User: The target is a KTSC domain-containing protein from Pseudomonadota, possibly just one domain of it: MNTETKERPVIAMDKVESSQIAAIGHHPETNTLAIQFAARSGTGSIYHYSNFTAEDFAAFKGAESIGSHFGKVIKPNPEKYPFVKVWPALPEAV

The starting antibody Fv is: VH: EVQLVESGGGLVQPGGSLRLSCAASGFEIEDAFIHWVRQSPGKGLEWVARIFLEFDIIRYADSVKGRFTISADTSKNTAYLQMNSLRAEDTAIYYCSRDSLERTGIHAYWGQGTLVTVSS VL: DIQMTQSPILLSASVGDRVTITCRASQDIQNSVAWYQQRTNGSPRLLIYSASRRQSGVPSRFSGSRSGTDFTLTISSLQPEDIADYYCQQKGSAPYTFGAGTKVEIK

Backbone model:
């Protein structure tokens, strides 16, 4: 099996109440968080975050403020939660 | 083709300032971590700072905190390192680098470097 | 800060030799190690990331491995163009620290 492929899970997302974040979802088999960010017009960008356990997701989803939890817990910790923009798709390097 | 081109190095007196530029092509600078890394004979390779512009994620090495500021400008697709209160130990070749798009935290692309010399 | 202790400092070998460079991390960093090549007057070039994954365009003679906090870069058959300095770097925790480097030369 080729585990080096960059196949990304399809992650269903639910809308949330936040000025910054439009929707979140979780794929527990790969510990992957999906966030769709709010946009002024059209569809906001979608990012995937790695190493995001079911416990992490429960804390995020249950937070008093989804936007504040992202800004305090997730965003400042890119070593713990590495991420990639999955939509719009980024061009591959060379 | 991904390219990073540093500029702005030169000779400066202690206490002086310089601004380094890192012009990016082949990708949008807001979509990746941009790092500054310096290299000197005494300290070897030393990570200096990083920015992810889209989320304003910024971090500095302790040795430069309060003196250096990393920033970026999407209209010019360029990152910057503003260096103030320069000291002799800041003498080095300064590289900018970009993380891999597949995974953050890996210096996949490097520029050619720009020399900063801090001397009287 | 996490220290990366790299050895050897200097490695002399013949063309065709298998060469091995090691780094030991002062703390558990899982697979968060990268290896770079730097030729004279050149910039660092990424060879290996996540301890064992080869960057695109890097010849297959380069490989990386991990055992606990010990990390190894191997060149299976040294070539003249592999004369360079080699560095490990940890990316598990900022500041992202580098090993002191290994100069590889042909005897």
């Amino acid at each position: 099996m080729n585990t080096e492929t960059k196949e990304r899970p399809v992650i269903a997302m639910d809308k949330v109440e936040s000025s910054q974040i439009a929707a979140i979802g979780h794929h527990p088999e790969t510990n992957t968080l999906a966030i769709q960010f709010a946009a002024r017009s059209g569809t906001g960008s979608i990012y995937h975050y790695s190493n995001f356990t079911a416990e992490d997701f429960a804390a995020f989803k249950g937070a008093e403020s989804i936007g504040s939890h992202f800004g305090k817990v997730i965003k400042p910790n890119p070593e713990k939660y590495p991420f990639v923009k999955v939509w719009p798709a980024l061009p591959e390097a060379v | 083709e991904v390219q990073l081109v540093e500029s702005g190095g030169g000779l400066v007196q202690p206490g002086g300032s310089l601004r380094l530029s890192c012009a990016a092509s082949g990708f949008e600078i807001e979509d990746a971590f941009i790092h500054w890394v310096r290299q000197s004979p005494g300290k070897g390779l030393e990570w200096v700072a990083r920015i992810f512009l889209e989320f304003d994620i910024i971090r500095y090495a302790d040795s430069v905190k309060g003196r250096f500021t990393i920033s970026a400008d999407t209209s010019k697709n360029t990152a910057y390192l503003q260096m103030n209160s320069l000291r002799a130990e800041d003498t080095a070749i300064y590289y900018c680098s970009r993380d891999s798009l597949e995974r953050t935290g890996i210096h996949a692309y490097w520029g050619q470097g720009t020399l900063v010399t801090v001397s009287s | 800060d996490i220290q990366m202790t790299q050895s050897p400092i200097l490695l002399s070998a013949s063309v065709g030799d298998r060469v091995t460079i090691t780094c030991r991390a002062s703390q558990d960093i899982q697979n968060s190690v990268a290896w770079y090549q730097q030729r004279t007057n050149g910039s660092p070039r990424l060879l290996i990331y996540s301890a064992s994954r080869r960057q695109s365009g890097v010849p297959s003679r380069f490989s990386g491995s991990r055992s606990g906090t010990d990390f190894t870069l191997t060149i299976s058959s040294l070539q003249p163009e592999d004369i360079a300095d080699y560095y490990c770097q940890q990316k598990g925790s900022a500041p992202y620290t580098f090993g002191a480097g290994t100069k590889v030369e042909i005897k």

Where do they meet?

Expert: At a patch of strands and loops. VH F33, F52, F55 and I57 surround target F83, with F55 also reaching F37, Y47 and the helix residue K75. VH D31, R50 and E102 form salt bridges with target K85, E79 and R8, respectively, and VL Y96 hydrogen-bonds to E79. Numbering is sequential along each chain. All structures and binding outcomes here are computed, not measured.

User: What happens with VH E54->R and VL A94->G?

Expert: The variant scores level with the start, which remains the running best. VH E54 only grazes target Y47, while arginine sits near the like-charged K85. A new salt bridge from VH R59 to target E79 may offset that repulsion. VL 94 brushes E79 either way.

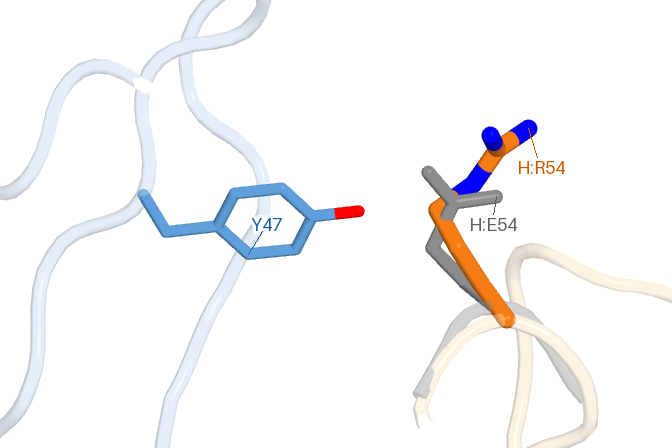
VH E54->R beside target Y47, with the old side chain gray, the new one orange and target residues blue. Throughout, dashed lines are the polar contacts of just the one model drawn; a bond that most other predictions lack is treated as absent in the text.

User: And VH T104->N?

Expert: No real change is predicted, so threonine stays. It lightly touches target P78, P82 and F83, whereas asparagine makes no lasting contact. Those glancing contacts seem to contribute little.

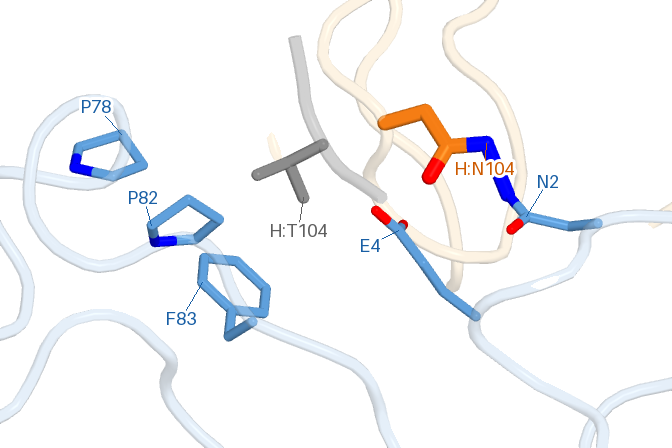
VH T104->N with target P78, P82 and F83.

User: What about VH F52->L, L101->F and E102->D with VL Y96->I?

Expert: This variant is predicted to bind far more weakly and is dropped. The original residues meet target F83, L90, R8 and E79, respectively. The new complex cannot be modelled reliably, and no single substitution can be blamed.

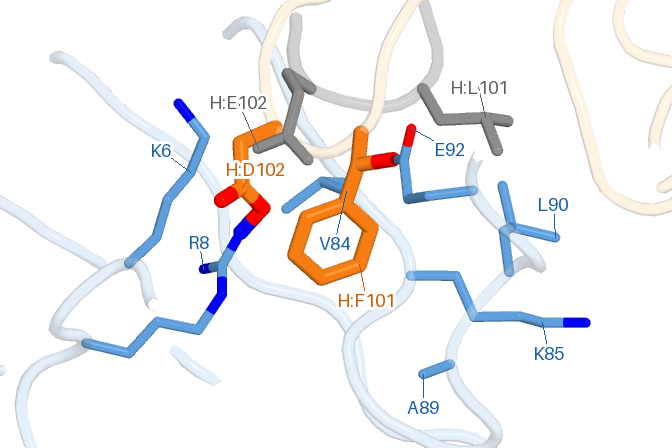
VH L101->F and E102->D with target K6, R8, V84 and L90.

User: How does VH F52->V fare alone?

Expert: It is expected to hurt badly, so F52 stays. Phenylalanine in this CDR-H2 position rests against target F83, and with valine no dependable placement emerges. A short, branched side chain probably cannot replace that aromatic contact.

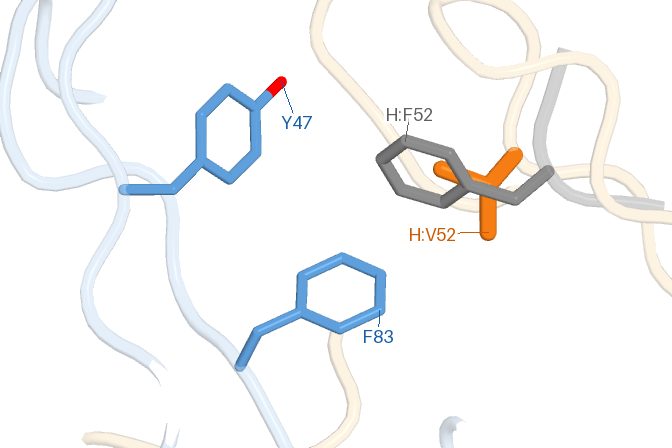
VH F52->V with target Y47 and F83.

User: And VH E102->D alone?

Expert: It is computed to be favorable and becomes the running best. Glutamate's salt bridge to target R8 gives way to faint contacts with R8 and V84, but VH T104 gains a hydrogen bond to the target F83 backbone. The shorter acid may let CDR-H3 settle more comfortably.

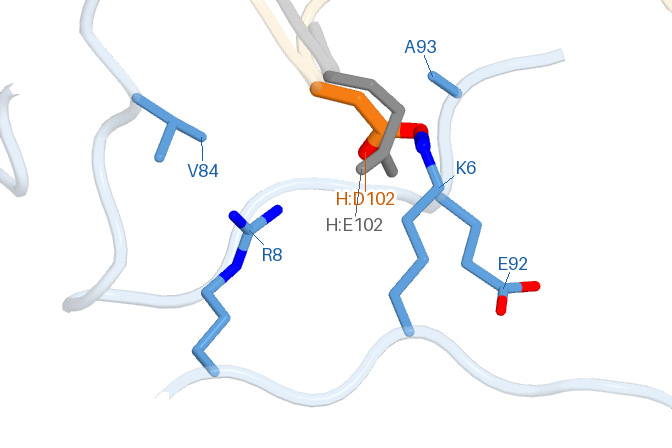
VH E102->D with target K6, R8 and V84.

User: What of VH F55->L, T104->S and Y109->R with VL Y96->K?

Expert: The calculation is about indifferent, and the running best stands. Leucine still contacts target F37, Y47 and F83, and its backbone hydrogen-bonds to K75. Serine loses the bond to F83, lysine touches E79 without tyrosine's hydrogen bond, and VH 109 stays uninvolved. As the pose shifts, VH F52 reaches target Y47 and VH E54 hydrogen-bonds to S45 and Y47, perhaps balancing the losses.

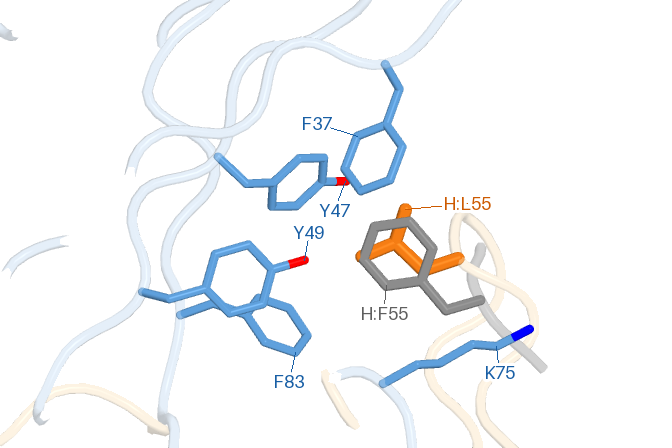
VH F55->L with target F37, Y47, K75 and F83.

User: How about VH R50->M, F52->P, I57->M and Y109->E?

Expert: The variant scores far below the running best and is discarded. It removes the arginine paired with target E79, the ring against F83, and the isoleucine touching K75, P78 and F83. No trustworthy pose remains. Losing F52 could suffice, but these effects cannot be separated.

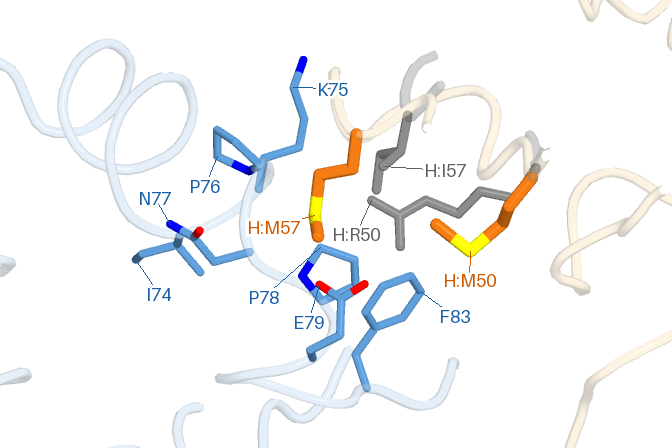
VH I57->M and R50->M laid onto the earlier design's pose, with target K75, P78, E79 and F83.

User: What do VH L101->Y and VL K91->Y do?

Expert: Together they are predicted to tighten binding, giving a new running best. VH 101 still lies against target L90, and VL 91 still skims E79. The changes show up nearby: VH D102 forms a salt bridge with target R8 and contacts V84, while VH T104 moves its hydrogen bond from the F83 backbone to that of P78. The tyrosines may reposition CDR-H3, though neither can be credited alone.

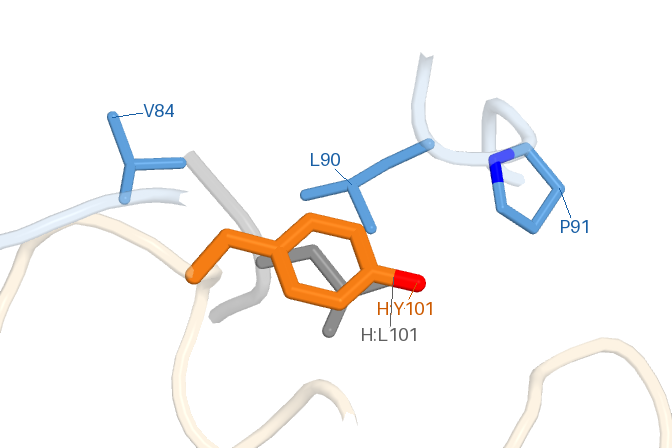
VH L101->Y with target V84, L90 and P91.

User: And VH F52->W?

Expert: The calculation strongly disfavors it, so phenylalanine is kept. The model finds no convincing complex with tryptophan in place of the ring that meets target F83. Taken with valine, this suggests the position needs a particular size and shape, beyond being hydrophobic or aromatic.

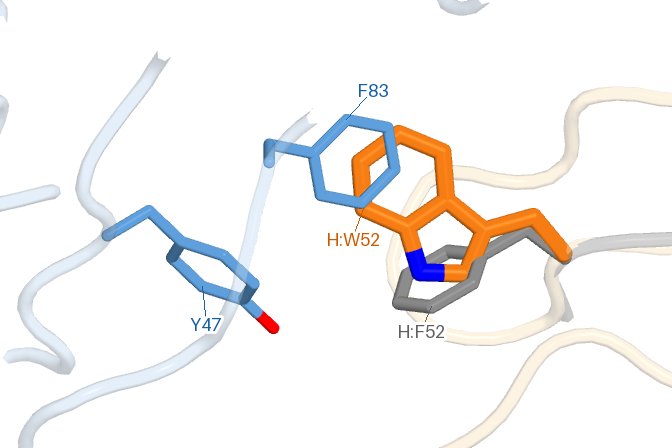
VH F52->W laid onto the earlier design's pose, with target Y47 and F83.

User: What about VH T104->P and I106->V with VL R53->T and Y96->W?

Expert: This set is computed to be very unfavorable and is not kept. Proline trades the hydrogen bond to target P78 for contact with P82, and VH D102 leaves V84. VL 53 loses a salt bridge to target E4, and tryptophan touches E79 without hydrogen-bonding to it. VH 106 has no steady contact either way. The lost polar bonds may explain the drop, but none is isolated.

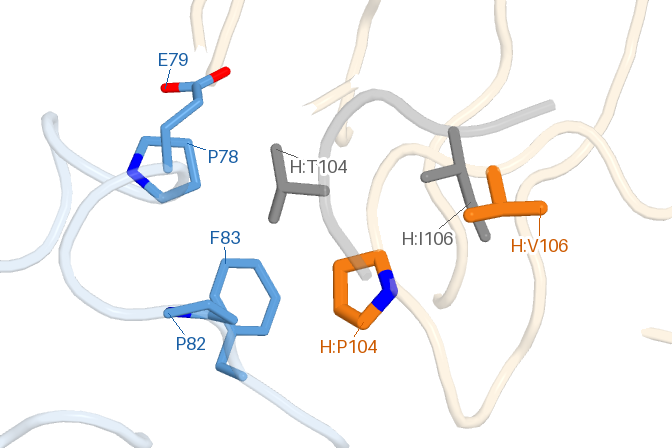
VH T104->P and I106->V with target P78, E79, P82 and F83.

User: How do VH F55->W and T104->Y compare?

Expert: They score well below the running best, which stands. Tryptophan keeps target F37, Y47 and K75 but exchanges F83 for F70. Tyrosine lies along P78, E79 and P82 without threonine's hydrogen bond. Both still make contact, so the cause is uncertain, though their bulk may disturb the fit around F83.

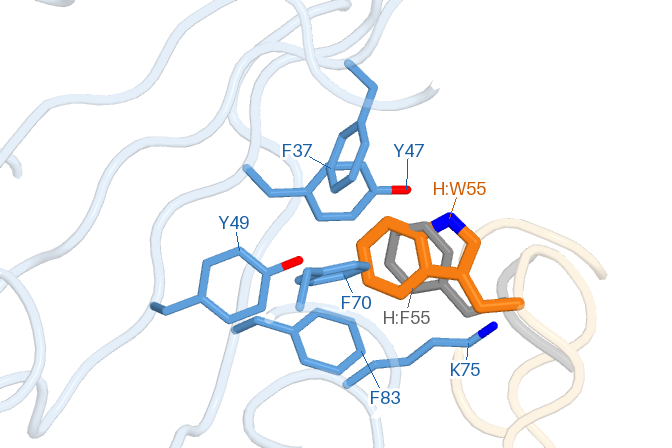
VH F55->W with target F37, Y47, F70, K75 and F83.

User: And VH F55->L, R103->N, T104->P and G105->L?

Expert: These are expected to help, and all carry forward. L55 retains target F37, Y47 and F83, with a backbone hydrogen bond to K75. P104 moves from target P78 to P82, and L105 covers P78 and E79, where glycine made no steady contact. VH 103 stays off the target. VH E54 gains hydrogen bonds to target S45 and Y47 and a salt bridge to K85, although VH D102 loses V84. Fuller nonpolar coverage of the target's proline-rich loop plausibly contributes.

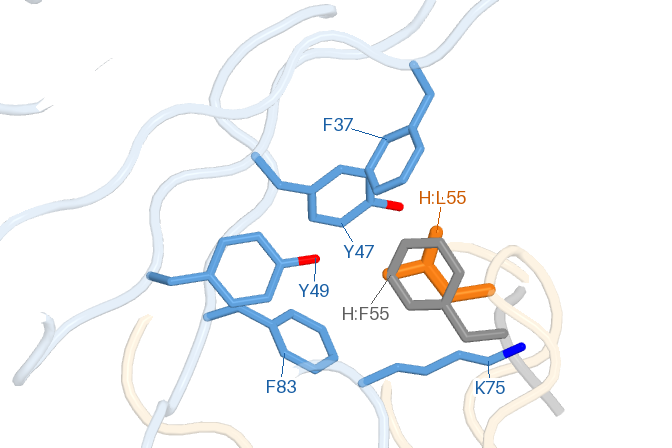
VH F55->L with target F37, Y47, K75 and F83.

User: What happens with VL Q30->S and Y96->W?

Expert: Much weaker binding is predicted, so both are dropped, and the complex has no reliable model. Q30 has no lasting target contact, whereas Y96 hydrogen-bonds to target E79. Tryptophan lacks that hydroxyl and also appears in an earlier poor variant, making it the likelier cause, though it is never tried alone.

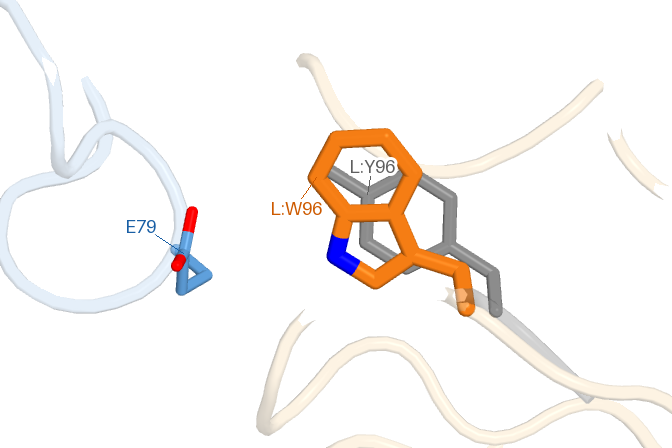
VL Y96->W with target E79.

User: What about VH L55->F with VL V33->L, G92->S and A94->V?

Expert: The calculation favors this variant, making it the running best. The restored phenylalanine lies against target K75 as well as F37, Y47 and F83, and VH I57 gains P78. However, VH F52 loses target Y47, and VH E54 loses its hydrogen bonds to S45 and Y47. VL 33 stays off the target, while VL 92 and 94 still only graze E79. The contacts do not clearly explain the gain.

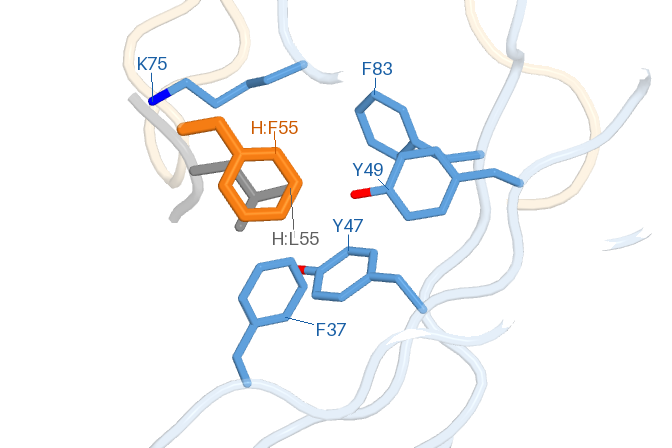
VH L55->F with target F37, Y47, K75 and F83.

User: And VH F55->A and N103->S with VL S52->T and Y91->K?

Expert: They are expected to hurt severely and are not kept. No credible pose emerges. Alanine removes the ring that spans target F37, Y47, K75 and F83, probably leaving a gap. VH 103 and VL 52 have no steady contacts to lose, but reversing VL Y91, near target E79, may also matter.

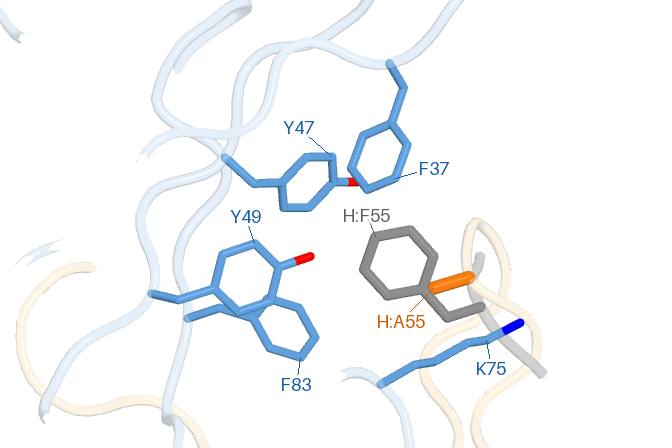
VH F55->A with target F37, Y47, K75 and F83.

User: Which design is best overall?

Expert: The one that restores VH F55, which is predicted to bind far more tightly than the start and has a confidently modelled interface. It carries VH L101->Y, E102->D, R103->N, T104->P and G105->L, plus VL V33->L, K91->Y, G92->S and A94->V.

Its sequence is: VH: EVQLVESGGGLVQPGGSLRLSCAASGFEIEDAFIHWVRQSPGKGLEWVARIFLEFDIIRYADSVKGRFTISADTSKNTAYLQMNSLRAEDTAIYYCSRDSYDNPLIHAYWGQGTLVTVSS VL: DIQMTQSPILLSASVGDRVTITCRASQDIQNSLAWYQQRTNGSPRLLIYSASRRQSGVPSRFSGSRSGTDFTLTISSLQPEDIADYYCQQYSSVPYTFGAGTKVEIK

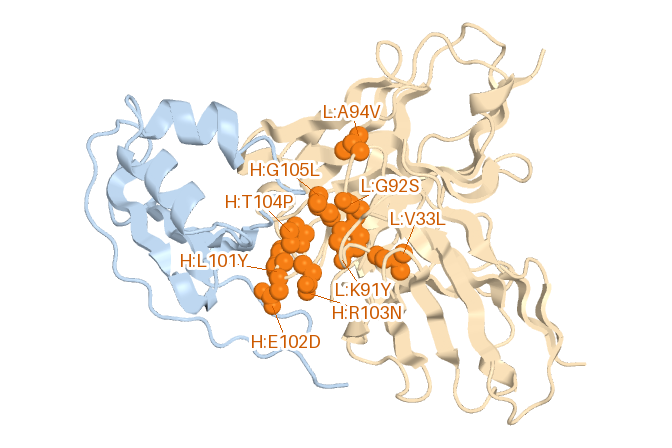
The whole final complex, with the target pale blue, the binder pale orange and side chains that differ from the start as orange spheres.

User: What does this target want from a binder?

Expert: The predictions favor a hydrophobic cluster around target F83, formed by VH F33, F52, F55 and I57. VH 52 appears to need phenylalanine, while VH 55 accepts phenylalanine or leucine.

Around that core, they favor complementary polar groups: VH R50 and VL Y96 for target E79, VH D31 for K85, and the short acid VH D102 for K6 and R8. In CDR-H3, the best design sets Y101 against target L90, P104 against P82, and L105 against P78 and E79, though these arrive only in combinations.

The clearest thing to avoid is replacing VH F52, where valine and tryptophan each score very poorly on their own. Alanine or tryptophan at VH 55 and tryptophan at VL 96 also look risky, with less certainty because other substitutions accompany them.